Scientist: The target is a pyrin domain-containing protein from Salmoninae: MIIVVFHCLDVSRSYNAWIGILRRLLATLEELVTDELKMFQWFLNQNVLEGFSSIPSSRLENADRQDTVDKMVETYGPEGAVKISLEILRKMDQNNLAENLIICP

The starting nanobody, numbered sequentially along its chain, is: QVQLQESGGGLVQAGGSLRLSCATSTHISRSIVMAWFRQAPGKEREFVAVLIGGPDNTDYANSVKNRFTISRDNAKNTVYLQMNSLKPEDTAVYYCAALSLRDLIRGNIDYYNWGQGTQVTVSS

Structure prediction before any mutation:
Amino acid sequence: MIIVVFHCLDVSRSYNAWIGILRRLLATLEELVTDELKMFQWFLNQNVLEGFSSIPSSRLENADRQDTVDKMVETYGPEGAVKISLEILRKMDQNNLAENLIICP
Amino acid sequence: QVQLQESGGGLVQAGGSLRLSCATSTHISRSIVMAWFRQAPGKEREFVAVLIGGPDNTDYANSVKNRFTISRDNAKNTVYLQMNSLKPEDTAVYYCAALSLRDLIRGNIDYYNWGQGTQVTVSS
Repeated sequence: MIIVVFHCLDVSRSYNAWIGILRRLLATLEELVTDELKMFQWFLNQNVLEGFSSIPSSRLENADRQDTVDKMVETYGPEGAVKISLEILRKMDQNNLAENLIICP
Repeated sequence: QVQLQESGGGLVQAGGSLRLSCATSTHISRSIVMAWFRQAPGKEREFVAVLIGGPDNTDYANSVKNRFTISRDNAKNTVYLQMNSLKPEDTAVYYCAALSLRDLIRGNIDYYNWGQGTQVTVSS
């Protein structure tokens, strides 16, 4: 499982692969209901995720799912946005969504 | 919409270097995808390089990888394409393009400012 995830991310550094991954990330966040989106955003604000700087609450205020993806890509880049999203989804016990995000077509 | 103006093209000998500039009309947010494309006579425009988010989030066409570098200087509202080890096959009109991250994710891929471009000619 973990080896497949790293391999997919490594192979998908091309421009077209970035587009596909980011579209999957947005679709994944659109599966979250409002309270779940706020929990996801709360984790982004926390300085407890190893290797990732936090996103201040003011940058996420009233952010929708698209805004949230935008802020993650601005902060972490496209690959980092996916990696931190996987960590957060697992912390939220959203394992089905995390699994769908990492599956290579 | 961001307005883009390319410059810095010219005639250069094979093996030489050239730096293209793309001036933008407004500050370039890190949520803006910046890219370079090129078009040789009789061919379609082809992807050259892209920068998304931070400075290390770049990708390149295989034909230019390790020879070309895309970068930006936010203080000057300018994106650069540093071209090293130039080959005659790199001869083309080079276009700068911008696309918001929001539009890219939503499937709207209309790049802006495909105007005149800047001619790069590499002689043998």

Colleague: Every structure and binding effect here is computed, a judgment from a predicted interface rather than a measurement.

Scientist: The first step makes N57G in CDR2 and L104Y in CDR3. Is that variant worth pursuing?

Colleague: Yes, it is predicted to bind far better, and it becomes the parent sequence. Leu104 rests against target Ile19, whereas the larger, aromatic Tyr104 also reaches Trp18. Asn57 sits against target Pro78, while Gly57 only grazes that residue and Trp18. The binder shifts, losing two hydrogen bonds but gaining one between the backbones of its Gly54 and target Val73. Broader aromatic packing and extra room may both help, though I can't separate them.

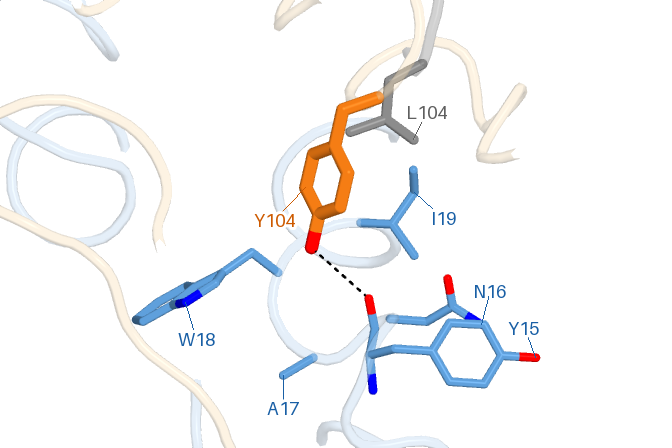
L104Y beside target Tyr15, Trp18 and Ile19, with the old side chain gray, the new one orange and target residues blue. Throughout, dashed lines are the polar contacts of just the one model drawn; some don't hold up in repeat predictions, and the text doesn't count them.

Scientist: How would you classify G57N, Y104L and R106S together?

Colleague: Detrimental, by prediction. Asn57 returns to target Pro78, and Leu104 keeps target Ile19 but trades Trp18 for Tyr15. Ser106, like Arg106, bonds to target Arg23 through its backbone. The pose shifts again, and undoing the earlier pair plausibly explains the decline, though serine may contribute.

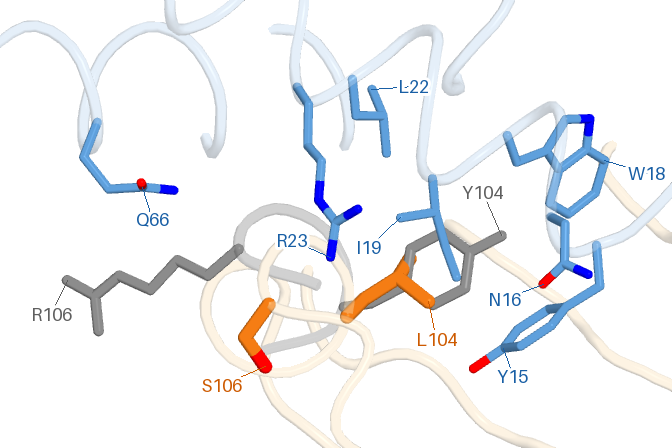
Y104L and R106S with target Tyr15, Trp18, Ile19, Arg23 and Gln66.

Scientist: Which way do I52A, P55F and Y104F move affinity?

Colleague: Sharply downward in the prediction, with no reliable placement of the binder. In the parent sequence, Ile52 fits against target Trp18, Val73 and Pro78, Pro55 against Tyr76, and Tyr104 against Trp18 and Ile19. Alanine gives up hydrophobic surface, Phe55 adds bulk and Phe104 lacks the hydroxyl. Any of these could matter.

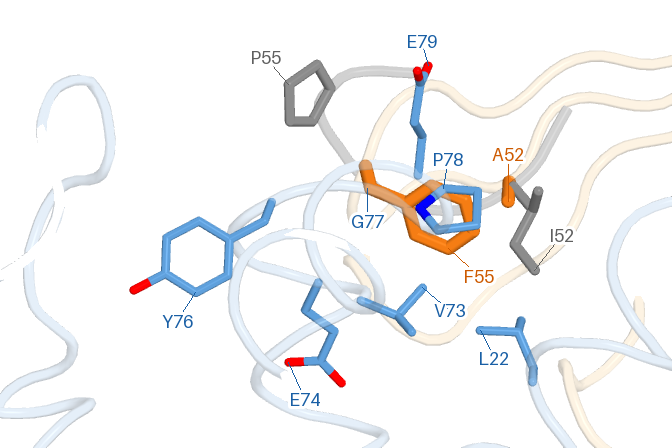
P55F and I52A overlaid on the earlier pose, near target Val73, Tyr76 and Pro78.

Scientist: After S31L, G57M and G107N, how does the binder compare with the parent sequence?

Colleague: It is expected to bind far worse, and its position becomes uncertain. All three original residues are small and only brush the target: Ser31 at Glu74, Gly57 at Trp18 and Pro78, and Gly107 at Ile19 and Arg23. Larger side chains may not fit, or the loops may need glycine's flexibility.

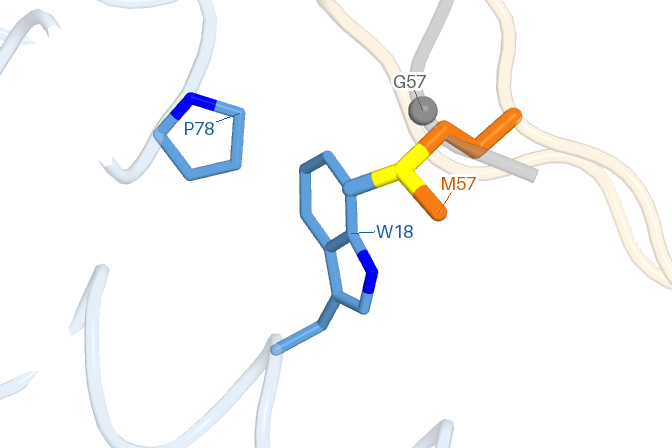
G57M beside target Trp18 and Pro78.

Scientist: Would I regret ordering I52Q with L101F?

Colleague: Probably, since predicted binding falls steeply and no convincing complex emerges. Glutamine puts a polar amide where Ile52 meets the hydrophobic target residues Trp18, Val73 and Pro78. Phenylalanine puts a rigid ring where Leu101 lies against target Val73 and Glu74. Either could be a mismatch.

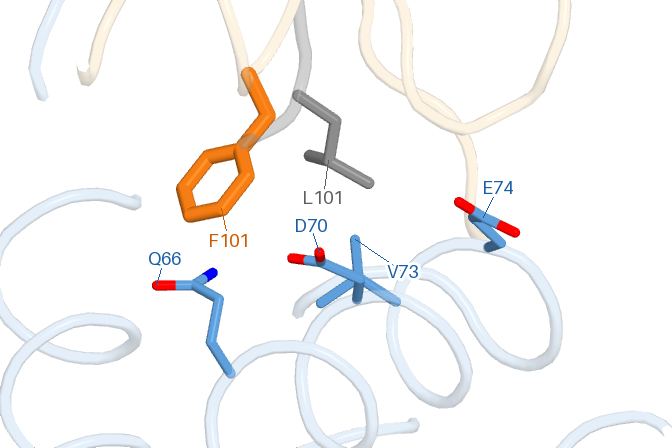
L101F overlaid on the earlier pose, near target Asp70, Val73 and Glu74.

Scientist: Are G53A and G54D, neighbors in CDR2, worth pursuing?

Colleague: No, they are modelled to bind worse. Ala53 makes firmer contact with target Val73 than glycine does, but Asp54 loses Gly54's backbone hydrogen bond to Val73 and only skims target Gly77. Binder Ile52 also leaves target Pro78. The loop may be displaced, and a negative charge near target Glu74 could add to the cost.

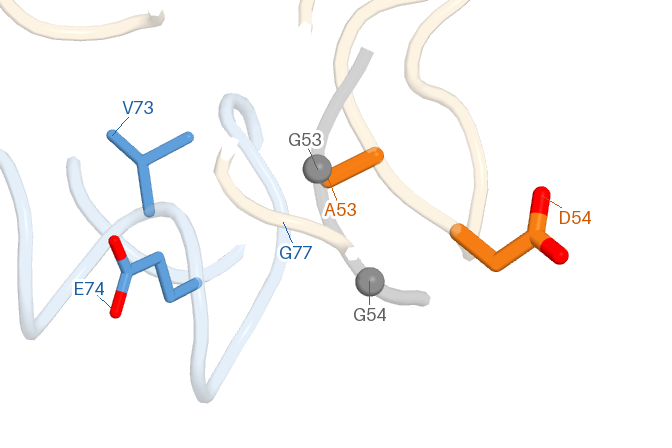
G54D and G53A beside target Val73, Glu74 and Gly77.

Scientist: What class of effect do G54Y, L101V and R106Y have?

Colleague: Strongly detrimental, as computed, with no dependable pose. In the parent sequence, Gly54 and Arg106 form backbone hydrogen bonds with target Val73 and Arg23, respectively, while Leu101 covers Val73 and Glu74. Two large rings might disturb those bonds, and valine might be too short, but no single cause stands out.

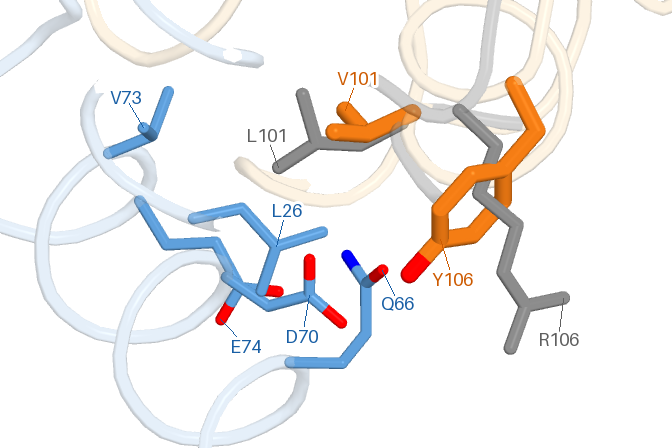
R106Y and L101V overlaid on the earlier pose, near target Leu26, Gln66, Val73 and Glu74.

Scientist: In which direction does I52V alone shift affinity?

Colleague: Upward, the prediction says, so this becomes the parent sequence. Valine keeps isoleucine's contacts with target Trp18 and Pro78 and gives up Val73. Binder Ser31 settles against target Glu74, while Leu101 and Ile105 each lose a contact. The contacts don't clearly explain the gain, though a slightly smaller branched side chain may seat the loop more comfortably.

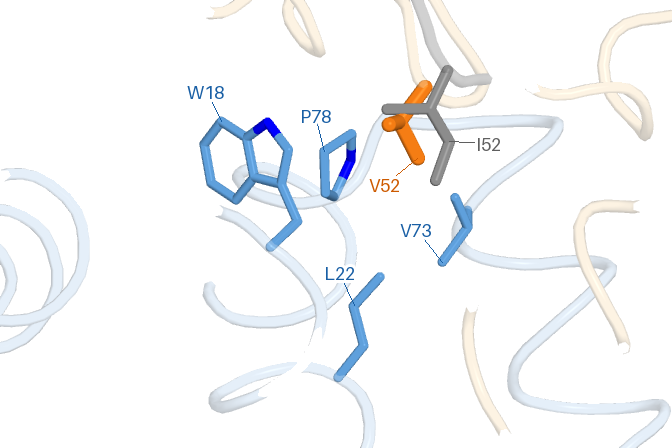
I52V among target Trp18, Leu22, Val73 and Pro78.

Scientist: How does the next step, G54T, compare with that parent sequence?

Colleague: Its predicted binding is comparable, so Gly54 stays. Glycine's backbone bond to target Val73 gives way to threonine resting on target Gly77, apparently an even trade.

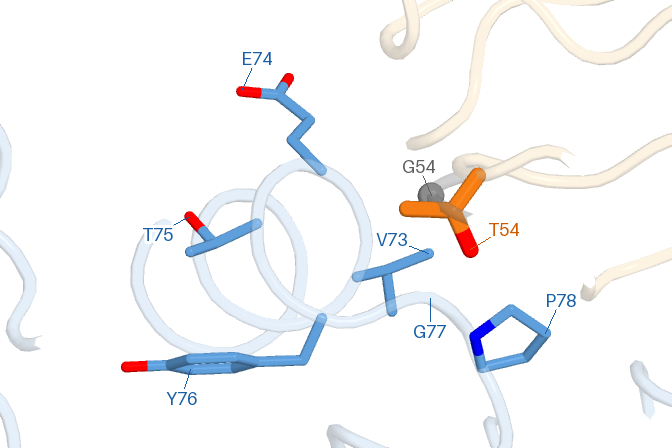
G54T beside target Val73 through Pro78.

Scientist: Would I regret R30G, Y104V and I109F?

Colleague: Probably, as binding is expected to weaken. Arg30 lies along target Glu74 and hydrogen-bonds to its backbone, which Gly30 scarcely reaches. Tyr104 packs against target Trp18 and bonds to its backbone, while Val104 loses both, keeping Ile19 and adding a backbone bond to Arg23. Binder position 109 moves from target Tyr15 to His7 as the pose shifts. The losses at Glu74 and Trp18 are plausible causes.

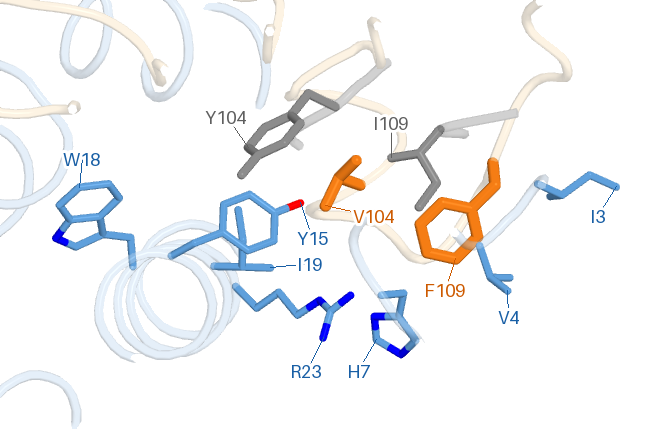
Y104V and I109F with target His7, Tyr15, Trp18, Ile19 and Arg23.

Scientist: Is T58I with I105H worth taking further?

Colleague: No, predicted binding is far worse, and the complex is unresolved. Thr58 has only marginal contact with target Trp18, but Ile105 nestles against target Leu22 and Leu26. I suspect polar histidine suits those leucines poorly, although this step doesn't isolate it.

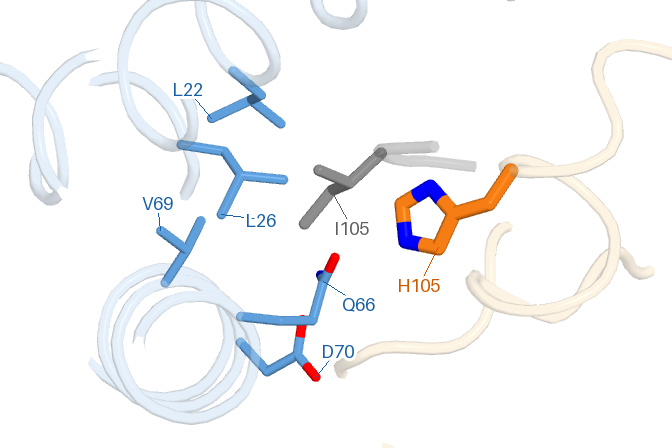
I105H overlaid on the earlier pose, near target Leu22, Leu26 and Val69.

Scientist: Is L101A enhancing, neutral or detrimental?

Colleague: Severely detrimental in the prediction, which no longer places the binder confidently. Leu101 spans target Asp70 and Val73, and alanine's methyl probably can't fill that space. As a lone change, it points to an important role for this leucine.

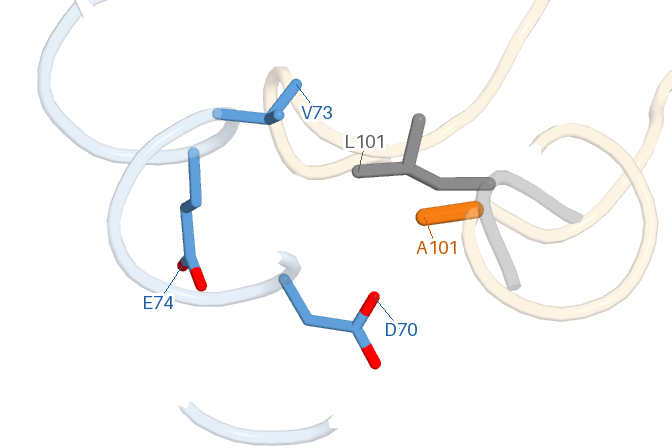
L101A beside target Asp70, Val73 and Glu74.

Scientist: Where does P55G take affinity?

Colleague: Neither way; it is likely unchanged, and the parent sequence stands. Pro55 now only brushes target Thr75, Tyr76 and Gly77, and glycine makes no consistent contact. Despite small rearrangements elsewhere, the proline ring seems dispensable.

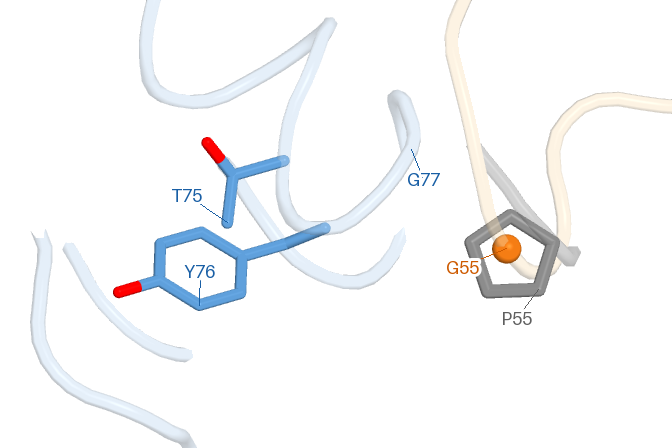
P55G near target Thr75, Tyr76 and Gly77.

Scientist: How does L101Y compare with the parent sequence?

Colleague: It is computed to bind far worse, without a trustworthy pose. Tyrosine is probably too bulky for leucine's place against target Asp70 and Val73. Together with alanine, and the valine and phenylalanine combinations, this suggests a site particular about size and shape.

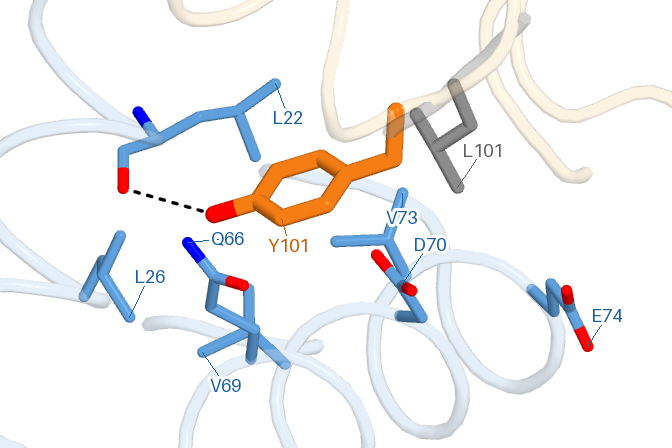
L101Y among target Leu22, Val69, Asp70, Val73 and Glu74.

Scientist: Would I regret ordering R30N, G54T and Y111K?

Colleague: No, predicted binding improves, and all three enter the parent sequence. Asn30 preserves arginine's packing and hydrogen bond at target Glu74. Thr54 replaces the bond to target Val73 with one to the Gly77 backbone, and lies against Tyr76 and Gly77. Neither tyrosine nor lysine at binder position 111 holds a steady contact. Binder Leu101, Tyr104 and Ile105 gain target Glu74, Leu22 and Val69, respectively. Since G54T alone is neutral, the benefit seems to involve one or both of the other changes.

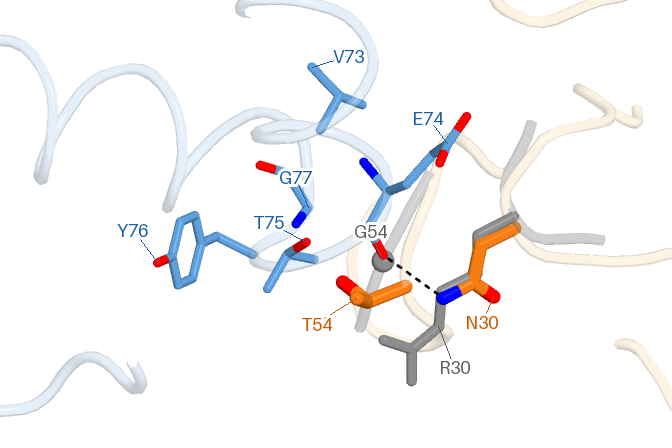
G54T and R30N beside target Val73, Glu74, Tyr76 and Gly77.

Scientist: Is R106L worth pursuing?

Colleague: No, it is expected to bind far worse. Arg106 now both packs against and hydrogen-bonds to target Gln66, and leucine keeps only the packing. Binder Thr54 also loses target Tyr76 and its bond to Gly77. Arginine's polar tip may therefore help steady the whole interface.

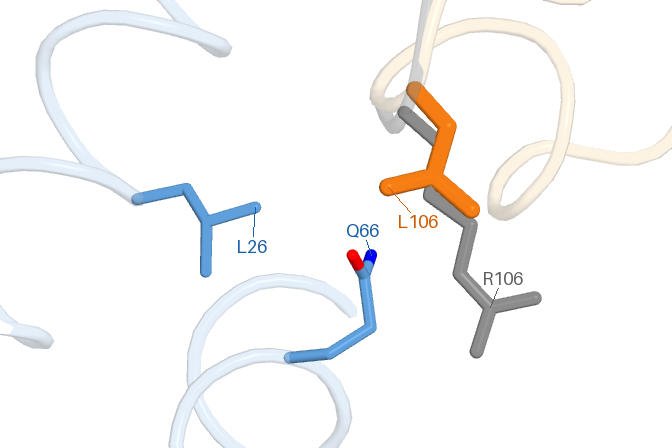
R106L near target Leu26 and Gln66.

Scientist: How do you classify V52Q, Y104L and I105E?

Colleague: Heavily detrimental by prediction, with no credible docking. In the parent sequence, Val52 meets target Trp18 and Pro78. Tyr104 covers target Trp18, Ile19 and Leu22, bonding to the backbone of the first two, and Ile105 meets Leu22, Leu26, Val69 and Asp70. Glutamine and glutamate bring polarity to largely hydrophobic sites, glutamate may repel Asp70, and leucine lacks tyrosine's reach. All three could contribute.

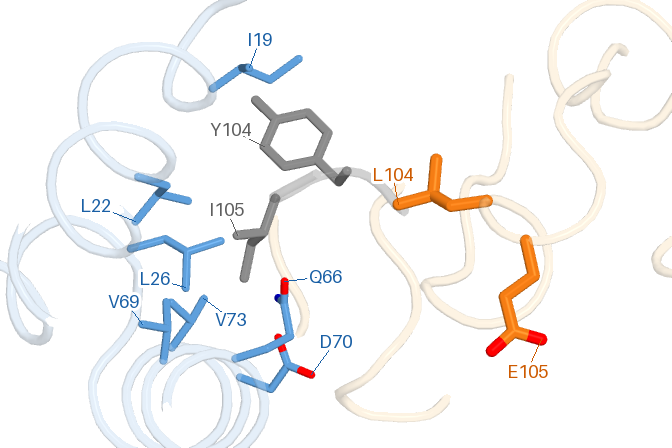
Y104L and I105E overlaid on the earlier pose, near target Ile19, Leu22, Leu26, Val69 and Asp70.

Scientist: Which way does affinity go with S31Q and T54I?

Colleague: Steeply down, as modelled, and the pose is uncertain. Ser31 sits against target Glu74, where glutamine may be too long. Isoleucine is branched like Thr54 but has no hydroxyl, so it may forfeit the bond to target Gly77. I can't apportion the loss.

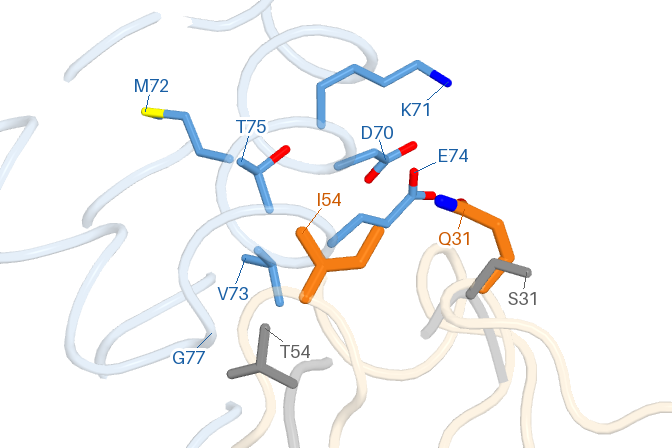
T54I and S31Q overlaid on the earlier pose, near target Val73, Glu74 and Gly77.

Scientist: How does the binder compare after V52F, G57L and Y104I?

Colleague: It is predicted to bind far worse, in a different pose. Phe52 keeps target Pro78 but exchanges Trp18 for Tyr15, Leu22 and Val73. Leu57 presses on target Arg13, Trp18 and Pro78, the last two only grazed by glycine. Ile104 keeps target Ile19 and gains a backbone bond to Arg23, but loses tyrosine's hydrogen bonds and its packing with Trp18 and Leu22. The bulkier CDR2 may push the binder out of place despite touching more of the target.

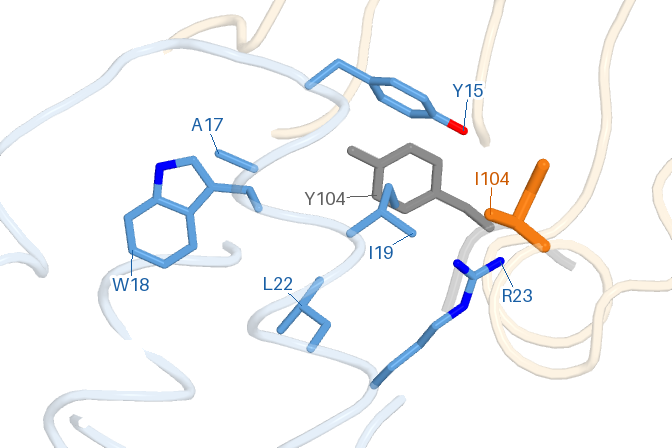
Y104I beside target Trp18, Ile19, Leu22 and Arg23.

Scientist: Which design comes out best overall?

Colleague: The one carrying R30N, I52V, G54T, N57G, L104Y and Y111K. It is predicted to bind far better than the start, with moderate confidence in its interface: QVQLQESGGGLVQAGGSLRLSCATSTHISNSIVMAWFRQAPGKEREFVAVLVGTPDGTDYANSVKNRFTISRDNAKNTVYLQMNSLKPEDTAVYYCAALSLRDYIRGNIDKYNWGQGTQVTVSS

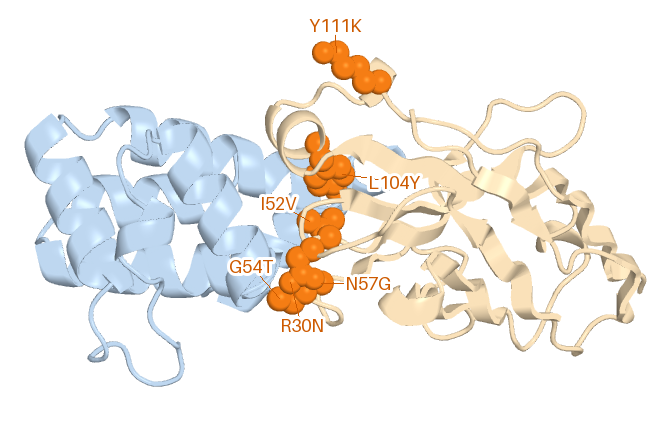
The final complex, with the target pale blue, the binder pale orange and side chains that differ from the start as orange spheres.

Scientist: So what does this target want from a binder?

Colleague: The predictions favor a closely fitted, hydrophobic CDR3: Leu101 against target Asp70, Val73 and Glu74, Tyr104 across Trp18, Ile19 and Leu22, and Ile105 against Leu22, Leu26 and Val69. Polar contacts flank that core. Binder Arg106 hydrogen-bonds to target Gln66, Arg102 forms salt bridges with Asp67 and Asp70, and Asp59 forms one with Arg13, though those last two binder positions are never varied.

Elsewhere they favor compact residues: Val52 against target Trp18 and Pro78, glycine at binder position 57, Thr54 bonding to target Gly77, and Asn30 and Ser31 at target Glu74. Binder position 55 tolerates glycine.

The clearest things to avoid are shrinking or enlarging Leu101 and replacing Arg106 with leucine. On the weaker evidence of combined changes, the predictions also disfavor polar residues at binder positions 52 and 105, bulk at 31, 52, 54 and 57, and giving up Tyr104.